Interviewer: The target is the KH type-2 domain of GTPase Era from Xanthomonas oryzae pv. oryzae: VREQLMRQLGEELPYATTVEIERFAEDGALLRIGAVIWVEREGQKAIVIGKGGTRLKEIGGKARLQMERLFGAKVFLETWVRVRE

The starting antibody Fv is: VH: QVQLLESGGKLVKPGGSLRLSCAASGFTFSRTPAIWIRQAPGKGLEWISYIDDDGSITIYADSLMGRFTISRDNAKNSLYLQMNSLRTEDTAVYYCARALGGFEFAGGIGGLLDHWGQGTLVTVSS VL: DIVMTQSPLSLPVTPGEPASISCRSSQSSEDPYDDDYLEWYLQKPGQSPQLLIYLLSVRASGVPDRFSGSGSGTDFTLKISRVEAEDAGVYYCMQKDGLIRTFGGGTKVEIK

Here is the predicted structure of the unmutated complex.
Amino acid sequence: VREQLMRQLGEELPYATTVEIERFAEDGALLRIGAVIWVEREGQKAIVIGKGGTRLKEIGGKARLQMERLFGAKVFLETWVRVRE
Amino acid sequence: QVQLLESGGKLVKPGGSLRLSCAASGFTFSRTPAIWIRQAPGKGLEWISYIDDDGSITIYADSLMGRFTISRDNAKNSLYLQMNSLRTEDTAVYYCARALGGFEFAGGIGGLLDHWGQGTLVTVSS
Amino acid sequence: DIVMTQSPLSLPVTPGEPASISCRSSQSSEDPYDDDYLEWYLQKPGQSPQLLIYLLSVRASGVPDRFSGSGSGTDFTLKISRVEAEDAGVYYCMQKDGLIRTFGGGTKVEIK
């Protein structure tokens, strides 16, 4: 399950990023998924997020819909971009 | 208990400057994005600015025209809004809010405004 | 930018009766992800806003089940099955577009 989620997000990301799933929880019919996207530099963080967060919105939105299809459940996906030292 | 407490609102003249503060407690502020929202008297809510957890990403409503600066001091669990070149239309109650769900997990695009401060009134008048 | 238009502006309701509030987004349905980032907030008299509904239809913690959210495309609805006195206040829809958040103009619910 964790590996499947990481693949779904990774397919939408530029190379040289790493995805970790930090939480996965069932809340009734809702699946809550928290993911961290690791980048190497601050400049890469801005690129992944995009102006006004629009790129990350596209990445997360596509991943969320794929996860909903995979699990047959509504998904609340939270994503966070962090810089790895 | 999650708490957010705004301060610094007061009467200022047009063209003046003012810095608002928001003190956070009861959660890990340094891992939590934060937002300023304002509400003019008798009017609706208006999002005005966002800052991510470490302060590296800031975004502003176009209506501010570059006059406001959001910042944070994670060592002091504090969020700030520097307002310059104030106009009468900036008169509003200013709220801070965290952009994170109830898991106290560091938020991102999906973050919710689940806790708001009580607001601080800024009045811009001659 | 997205414009969120709410109707009605004012909604007087008899206690125990249902209420329905509409919210329309100016953004077309070309981006199917936008529907799911719709939230509803209540600002009771003299209070800060509070989250009621997120992800279009999920109730926030502590929100009674008489509140429900629905919709698709650009048209969204908040329903209160039986209005209580404590439900008085101004209701706002809000749609996220990435990190940008846009509130509707508000609907004032008054208990008659």
């Amino acid at each position: 399950v964790r590996e499947q989620l990481m693949r779904q997000l990774g397919e939408e990301l530029p190379y040289a990023t790493t995805v970790e799933i930090e939480r996965f929880a069932e809340d009734g019919a809702l699946l809550r998924i928290g993911a961290v996207i690791w980048v190497e530099r601050e400049g890469q963080k801005a690129i992944v997020i995009g102006k006004g967060g629009t790129r990350l919105k596209e990445i997360g939105g596509k991943a969320r819909l794929q996860m909903e299809r995979l699990f047959g459940a509504k998904v609340f996906l939270e994503t966070w971009v962090r810089v790895r030292e | 208990q999650v708490q957010l407490l705004e301060s610094g609102g007061k009467l200022v003249k047009p063209g003046g400057s003012l810095r608002l503060s928001c003190a956070a407690s009861g959660f890990t502020f340094s891992r939590t994005p934060a937002i300023w929202i304002r509400q003019a008297p008798g009017k609706g809510l208006e999002w005005i600015s966002y800052i991510d957890d470490d302060g590296s990403i800031t975004i502003y409503a176009d209506s501010l025209m570059g006059r406001f600066t959001i910042s944070r001091d994670n060592a002091k669990n504090s969020l700030y809004l520097q307002m310059n070149s104030l106009r009468t239309e900036d008169t509003a109650v200013y709220y801070c809010a965290r952009a994170l769900g109830g898991f106290e997990f560091a938020g991102g695009i999906g973050g919710l405004l689940d806790h708001w401060g009580q607001g601080t009134l800024v009045t811009v008048s001659s | 930018d997205i414009v969120m238009t709410q109707s009605p502006l004012s909604l007087p309701v008899t206690p125990g009766e249902p209420a329905s509030i509409s919210c329309r987004s100016s953004q077309s349905s070309e981006d199917p992800y936008d529907d799911d980032y719709l939230e509803w907030y209540l600002q009771k008299p003299g209070q800060s806003p509070q989250l009621l509904i997120y992800l279009l239809s999920v109730r926030a913690s502590g929100v009674p089940d008489r509140f429900s959210g629905s919709g698709s495309g650009t048209d969204f609805t908040l329903k209160i099955s039986r209005v209580e006195a404590e439900d008085a206040g101004v209701y706002y829809c809000m749609q996220k577009d990435g990190l940008i958040r846009t509130f509707g103009g508000g609907t004032k619910v008054e208990i008659k």

Designer: Every structure and outcome here is computed, not measured.

Interviewer: Numbering each chain sequentially, what do VH R31F and F105H do?

Designer: VH R31 sits near the target's like-charged R82, and VH F105, in CDR-H3, rests against E22, R23 and G34. Computed binding holds steady. The new phenylalanine only grazes W80, while the histidine contacts E22 and W80 and hydrogen-bonds to R82. Neither is kept.

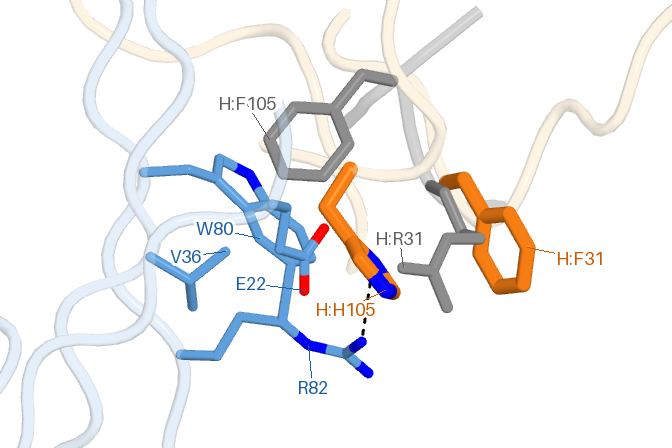
VH F105H and R31F near target E22, W80 and R82, with old side chains gray (overlaid on the new pose), new ones orange and target residues blue. Throughout, dashed lines are the polar contacts of just the one model drawn; the description keeps to bonds found in a majority of the models.

Interviewer: What about VH F103G with F105W?

Designer: VH F103 lies against target R23, A25 and R32, and F105 against E22, R23 and G34. The variant ranks level with the start and is dropped. Both replacements merely brush the target, suggesting that the original rings' packing is not essential.

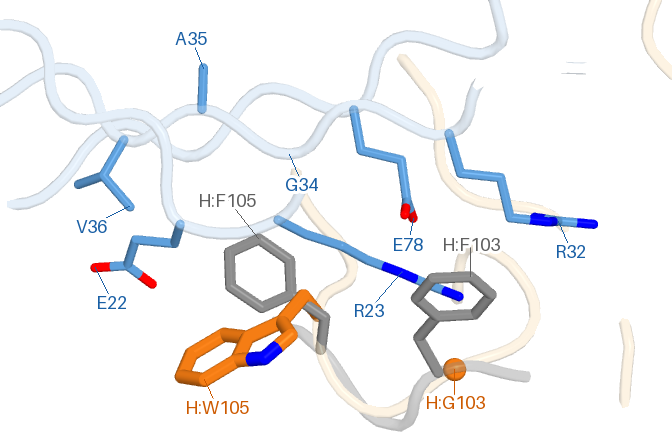
VH F105W and F103G beside target E22, R23, R32 and G34.

Interviewer: And VH I59Q with VL Y54R?

Designer: VH I59 touches target G52, while the framework residue VL Y54 hydrogen-bonds to R32 and leans on F76. The prediction hardly moves, so the start stays. The glutamine bonds to G52's backbone, but the arginine faces positive R32, and VL D36 loses its salt bridge to R64. The contacts don't explain why these losses cost so little.

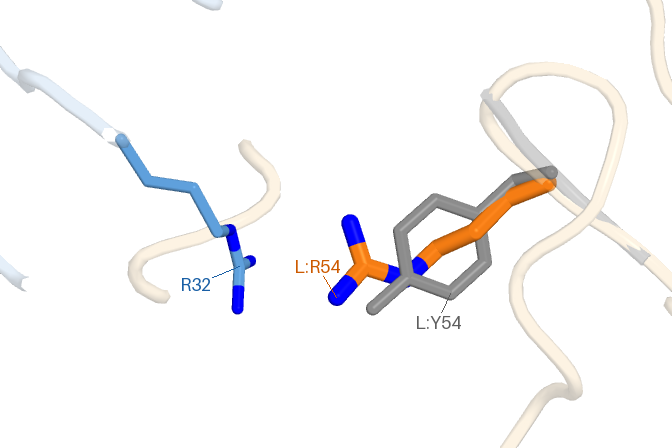
VL Y54R near target R32, with the old binder overlaid on the new pose.

Interviewer: How does VL L99A fare?

Designer: This CDR-L3 leucine covers target G52 and G53, with a backbone hydrogen bond to G52. Alanine ranks about the same and isn't adopted. The backbone bond survives, so the larger side chain seems dispensable.

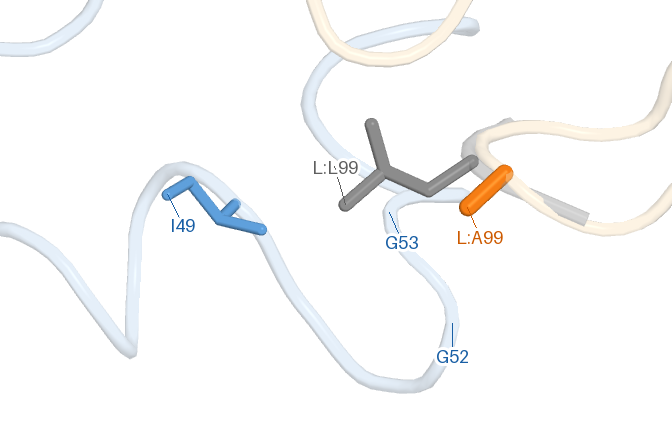
VL L99A beside target I49, G52 and G53.

Interviewer: What happens with VH F103D and G108N?

Designer: VH F103 contacts target R23, A25 and R32, and VH G108 pairs backbones with T79. This variant comes out ahead in the prediction and becomes the current lead. The aspartate forms a salt bridge with R23, though it also nears negative E78. The asparagine keeps the T79 pairing, nestles against L56 and W80, and hydrogen-bonds to V81's backbone. Charge matching and firmer anchoring to the target's strand could both contribute.

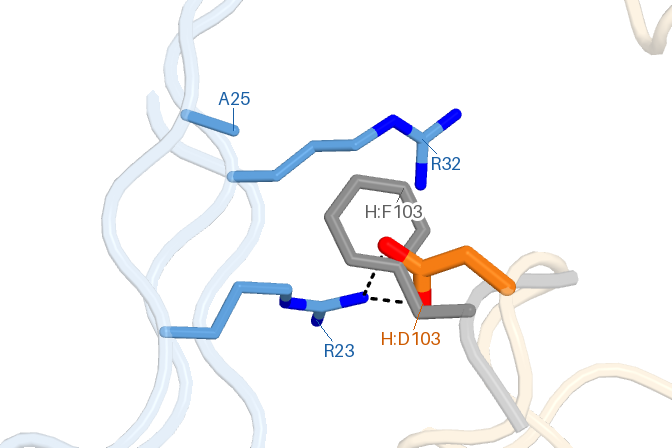
VH F103D beside target R23, A25 and R32.

Interviewer: What does VL S57G do?

Designer: That CDR-L2 serine just skims target K74. Computed binding is essentially unchanged, and serine stays. Glycine makes no lasting contact, so there was probably little to lose.

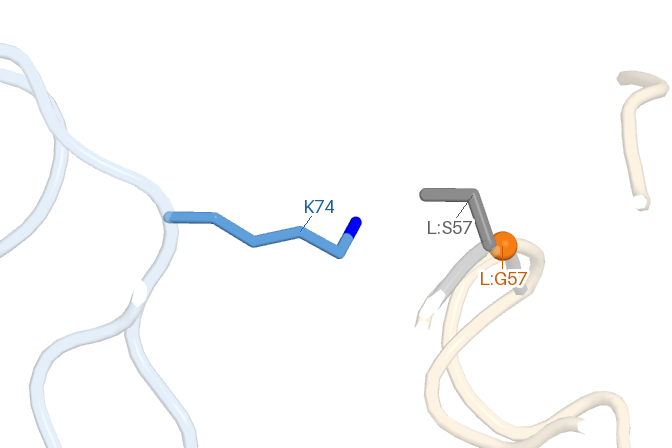
VL S57G near target K74.

Interviewer: How about VH D103Y with G107M?

Designer: VH D103 holds the salt bridge to target R23, and VH G107 lightly touches E78, T79 and W80. The pair is predicted to diminish binding and is discarded. Tyrosine still lies against R23 but cannot pair charges, and methionine settles on W80. VH F105 loses contact with G34 and E78. The missing bridge or a disturbed loop could be responsible.

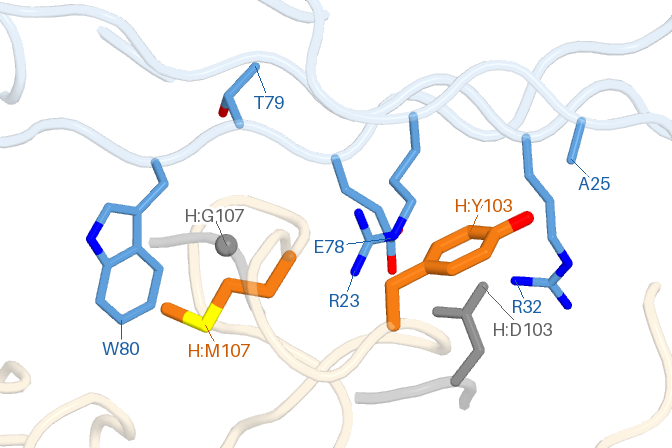
VH D103Y and G107M near target R23, R32, E78 and W80.

Interviewer: And VH F105W with VL G98D?

Designer: In the current lead, VH F105 rests on target G34, A35, E78 and W80, while VL G98 grazes G52, G53 and K57. The variant ranks far lower, so neither carries forward. Tryptophan hydrogen-bonds to E22 and adds R23 but leaves W80; aspartate presses against G53, T54 and K57. The lost W80 contact or crowding at VL 98 may hurt, but this pair can't separate them.

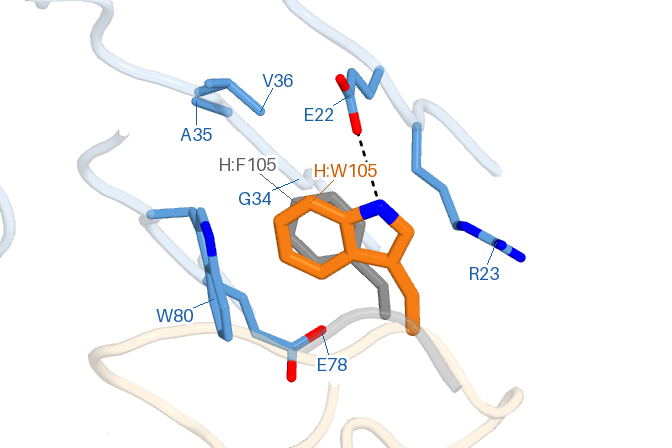
VH F105W among target E22, R23, G34, E78 and W80.

Interviewer: What comes of VH G110N?

Designer: The glycine makes only glancing contact with target F76 and E78. Computed binding goes up, making this the current lead. Asparagine hydrogen-bonds to L77's backbone, and VH G107 gains a backbone bond to E78. The amide probably helps fasten CDR-H3 along the strand, and here a single substitution accounts for the gain.

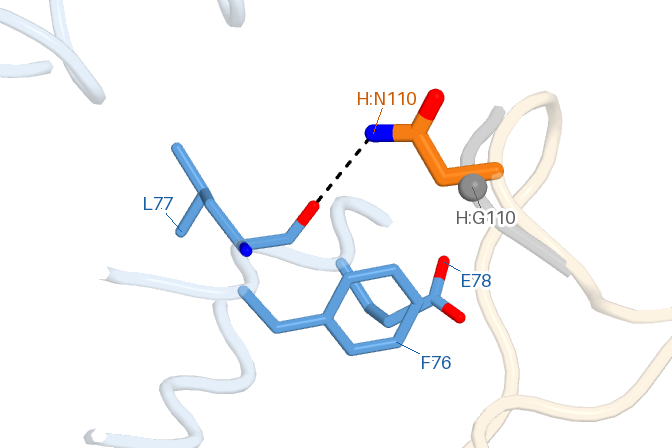
VH G110N beside target F76, L77 and E78.

Interviewer: What about VH F105W with A106G?

Designer: VH F105 now contacts target R23, G34, E78 and W80, and VH A106 sits on W80 and bonds to it through its own backbone. This variant is predicted to bind better and takes over as the current lead. Tryptophan keeps those contacts and spreads onto E22, A35 and V36, and both new residues make backbone bonds to W80, the glycine also to E78. Since tryptophan brought no predicted gain in its earlier pairings, context seems to matter: removing the neighboring methyl may let the loop seat the larger ring.

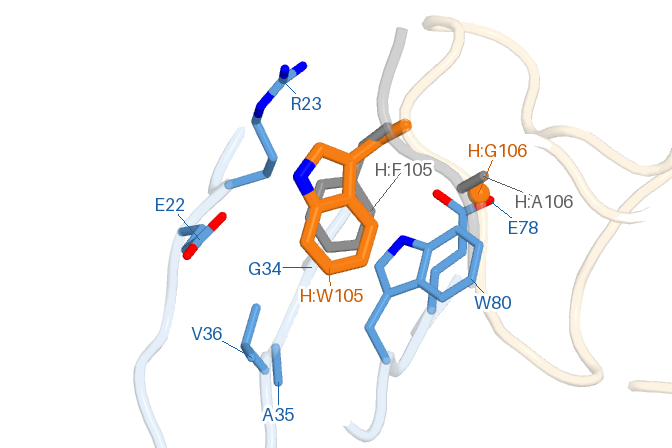
VH F105W and A106G near target E22, G34, V36, E78 and W80.

Interviewer: How do VH G102P and VL Y37W fare?

Designer: VH G102 brushes target R32, while VL Y37 lies against K57 and hydrogen-bonds to its backbone. The prediction is a draw, and neither is kept. Proline contacts R32 and F76; tryptophan stays on K57 without the hydrogen bond. Gain and loss may cancel, or both may be minor.

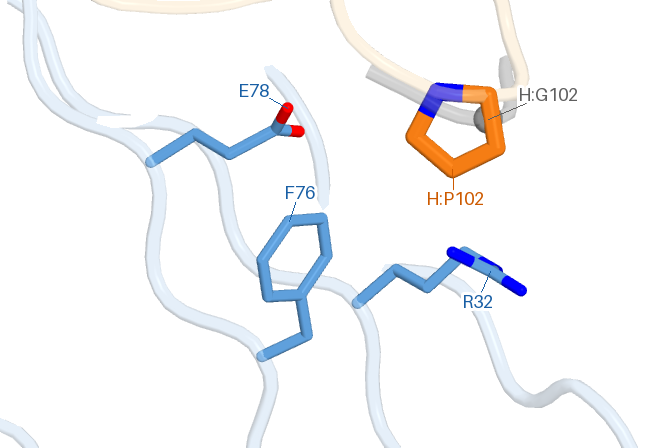
VH G102P near target R32, F76 and E78.

Interviewer: And VH G102P with VL D97F?

Designer: Alongside the glycine's light touch on target R32, this replaces VL D97's salt bridge with K57. The ranking stays about level, leaving the current lead in place. Proline again meets R32 and F76, while phenylalanine scarcely reaches G52 and K57. That bridge appears expendable in this setting.

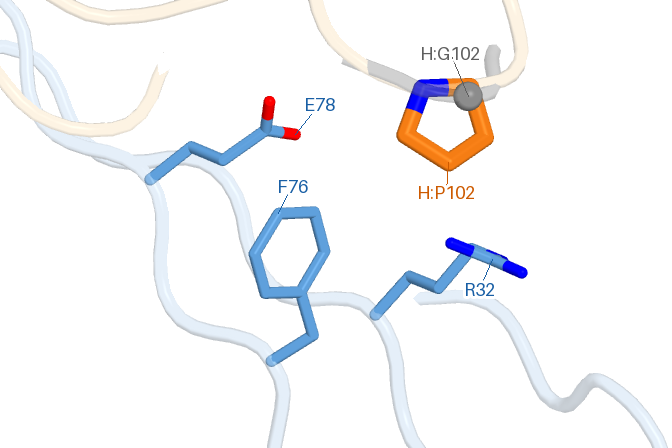
VH G102P beside target R32, F76 and E78.

Interviewer: What does VH G102P do alone?

Designer: With only that faint R32 contact replaced, computed binding stays much the same, and glycine remains. Proline rests against R32 to no evident benefit, which suggests it wasn't masking large losses in those pairs.

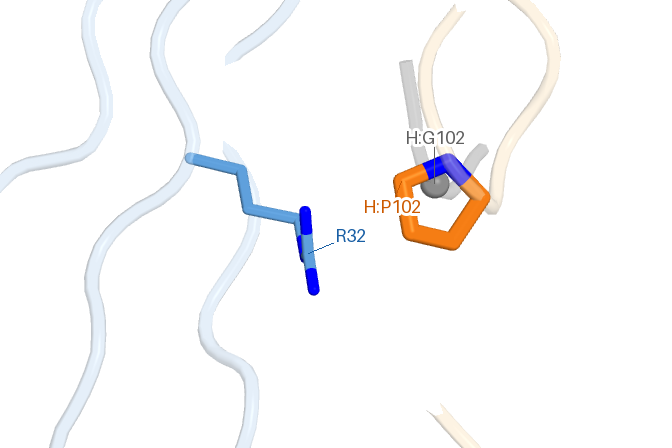
VH G102P next to target R32.

Interviewer: How about VL V58I?

Designer: The valine sits against target L30 and K74. Isoleucine ranks about equally and isn't taken up. It touches the same residues, so the extra carbon apparently adds little.

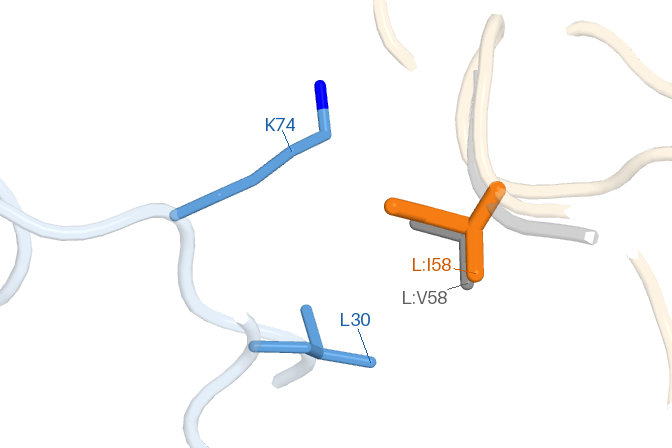
VL V58I beside target L30 and K74.

Interviewer: And VL D35Q with G98E?

Designer: VL D35 skims target R64, and VL G98 grazes G52, G53 and K57. The variant comes out behind in the prediction and is set aside. Glutamine has no stable contact. Glutamate pushes against G52, G53 and T54 and salt-bridges K57, but VH N110 loses its bond to L77, and VH contacts with I49 and F76 disappear. An acid at VL 98 may shift the binder, although neither acid was tried alone.

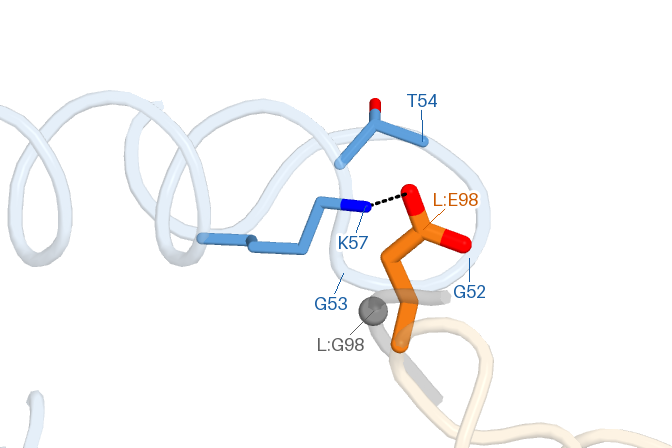
VL G98E near target G52, G53, T54 and K57.

Interviewer: Which design is best overall?

Designer: The one carrying VH F103D, F105W, A106G, G108N and G110N, all in CDR-H3. It ranks far higher than the start, with a confidently predicted interface: VH: QVQLLESGGKLVKPGGSLRLSCAASGFTFSRTPAIWIRQAPGKGLEWISYIDDDGSITIYADSLMGRFTISRDNAKNSLYLQMNSLRTEDTAVYYCARALGGDEWGGNINGLLDHWGQGTLVTVSS VL: DIVMTQSPLSLPVTPGEPASISCRSSQSSEDPYDDDYLEWYLQKPGQSPQLLIYLLSVRASGVPDRFSGSGSGTDFTLKISRVEAEDAGVYYCMQKDGLIRTFGGGTKVEIK

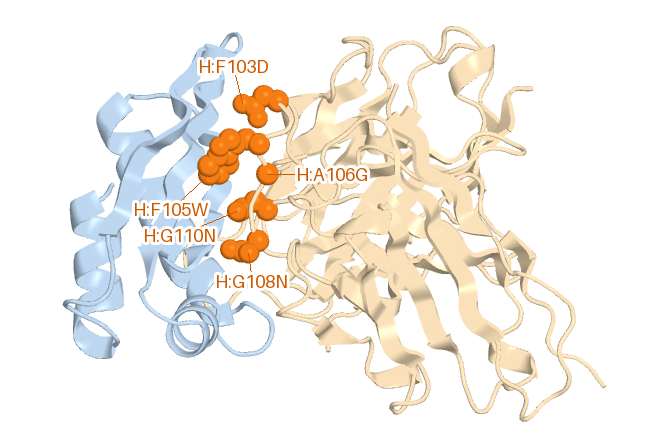
The final complex, with the target pale blue, the binder pale orange and side chains differing from the start as orange spheres.

Interviewer: So what does this target want from a binder?

Designer: The predictions favor a CDR-H3 hydrogen-bonded along the target's strand from L77 to V81, with asparagines at VH 108 and 110 reaching its backbone. They also favor an acid at VH 103 facing R23, and tryptophan at VH 105 spanning the strands beside glycine at 106. Of these, only N110 is supported in isolation.

Around that core, the model retains VH D52 and D54 against target K45, VL D36 against R64, VL Y33 on the helix, and hydrophobic VH L112 and VL L55 on F76. Swaps at VH 102 and VL 57, 58 and 99 make little predicted difference. The combinations to avoid put an acid at VL 98, or bulky residues at both VH 103 and 107.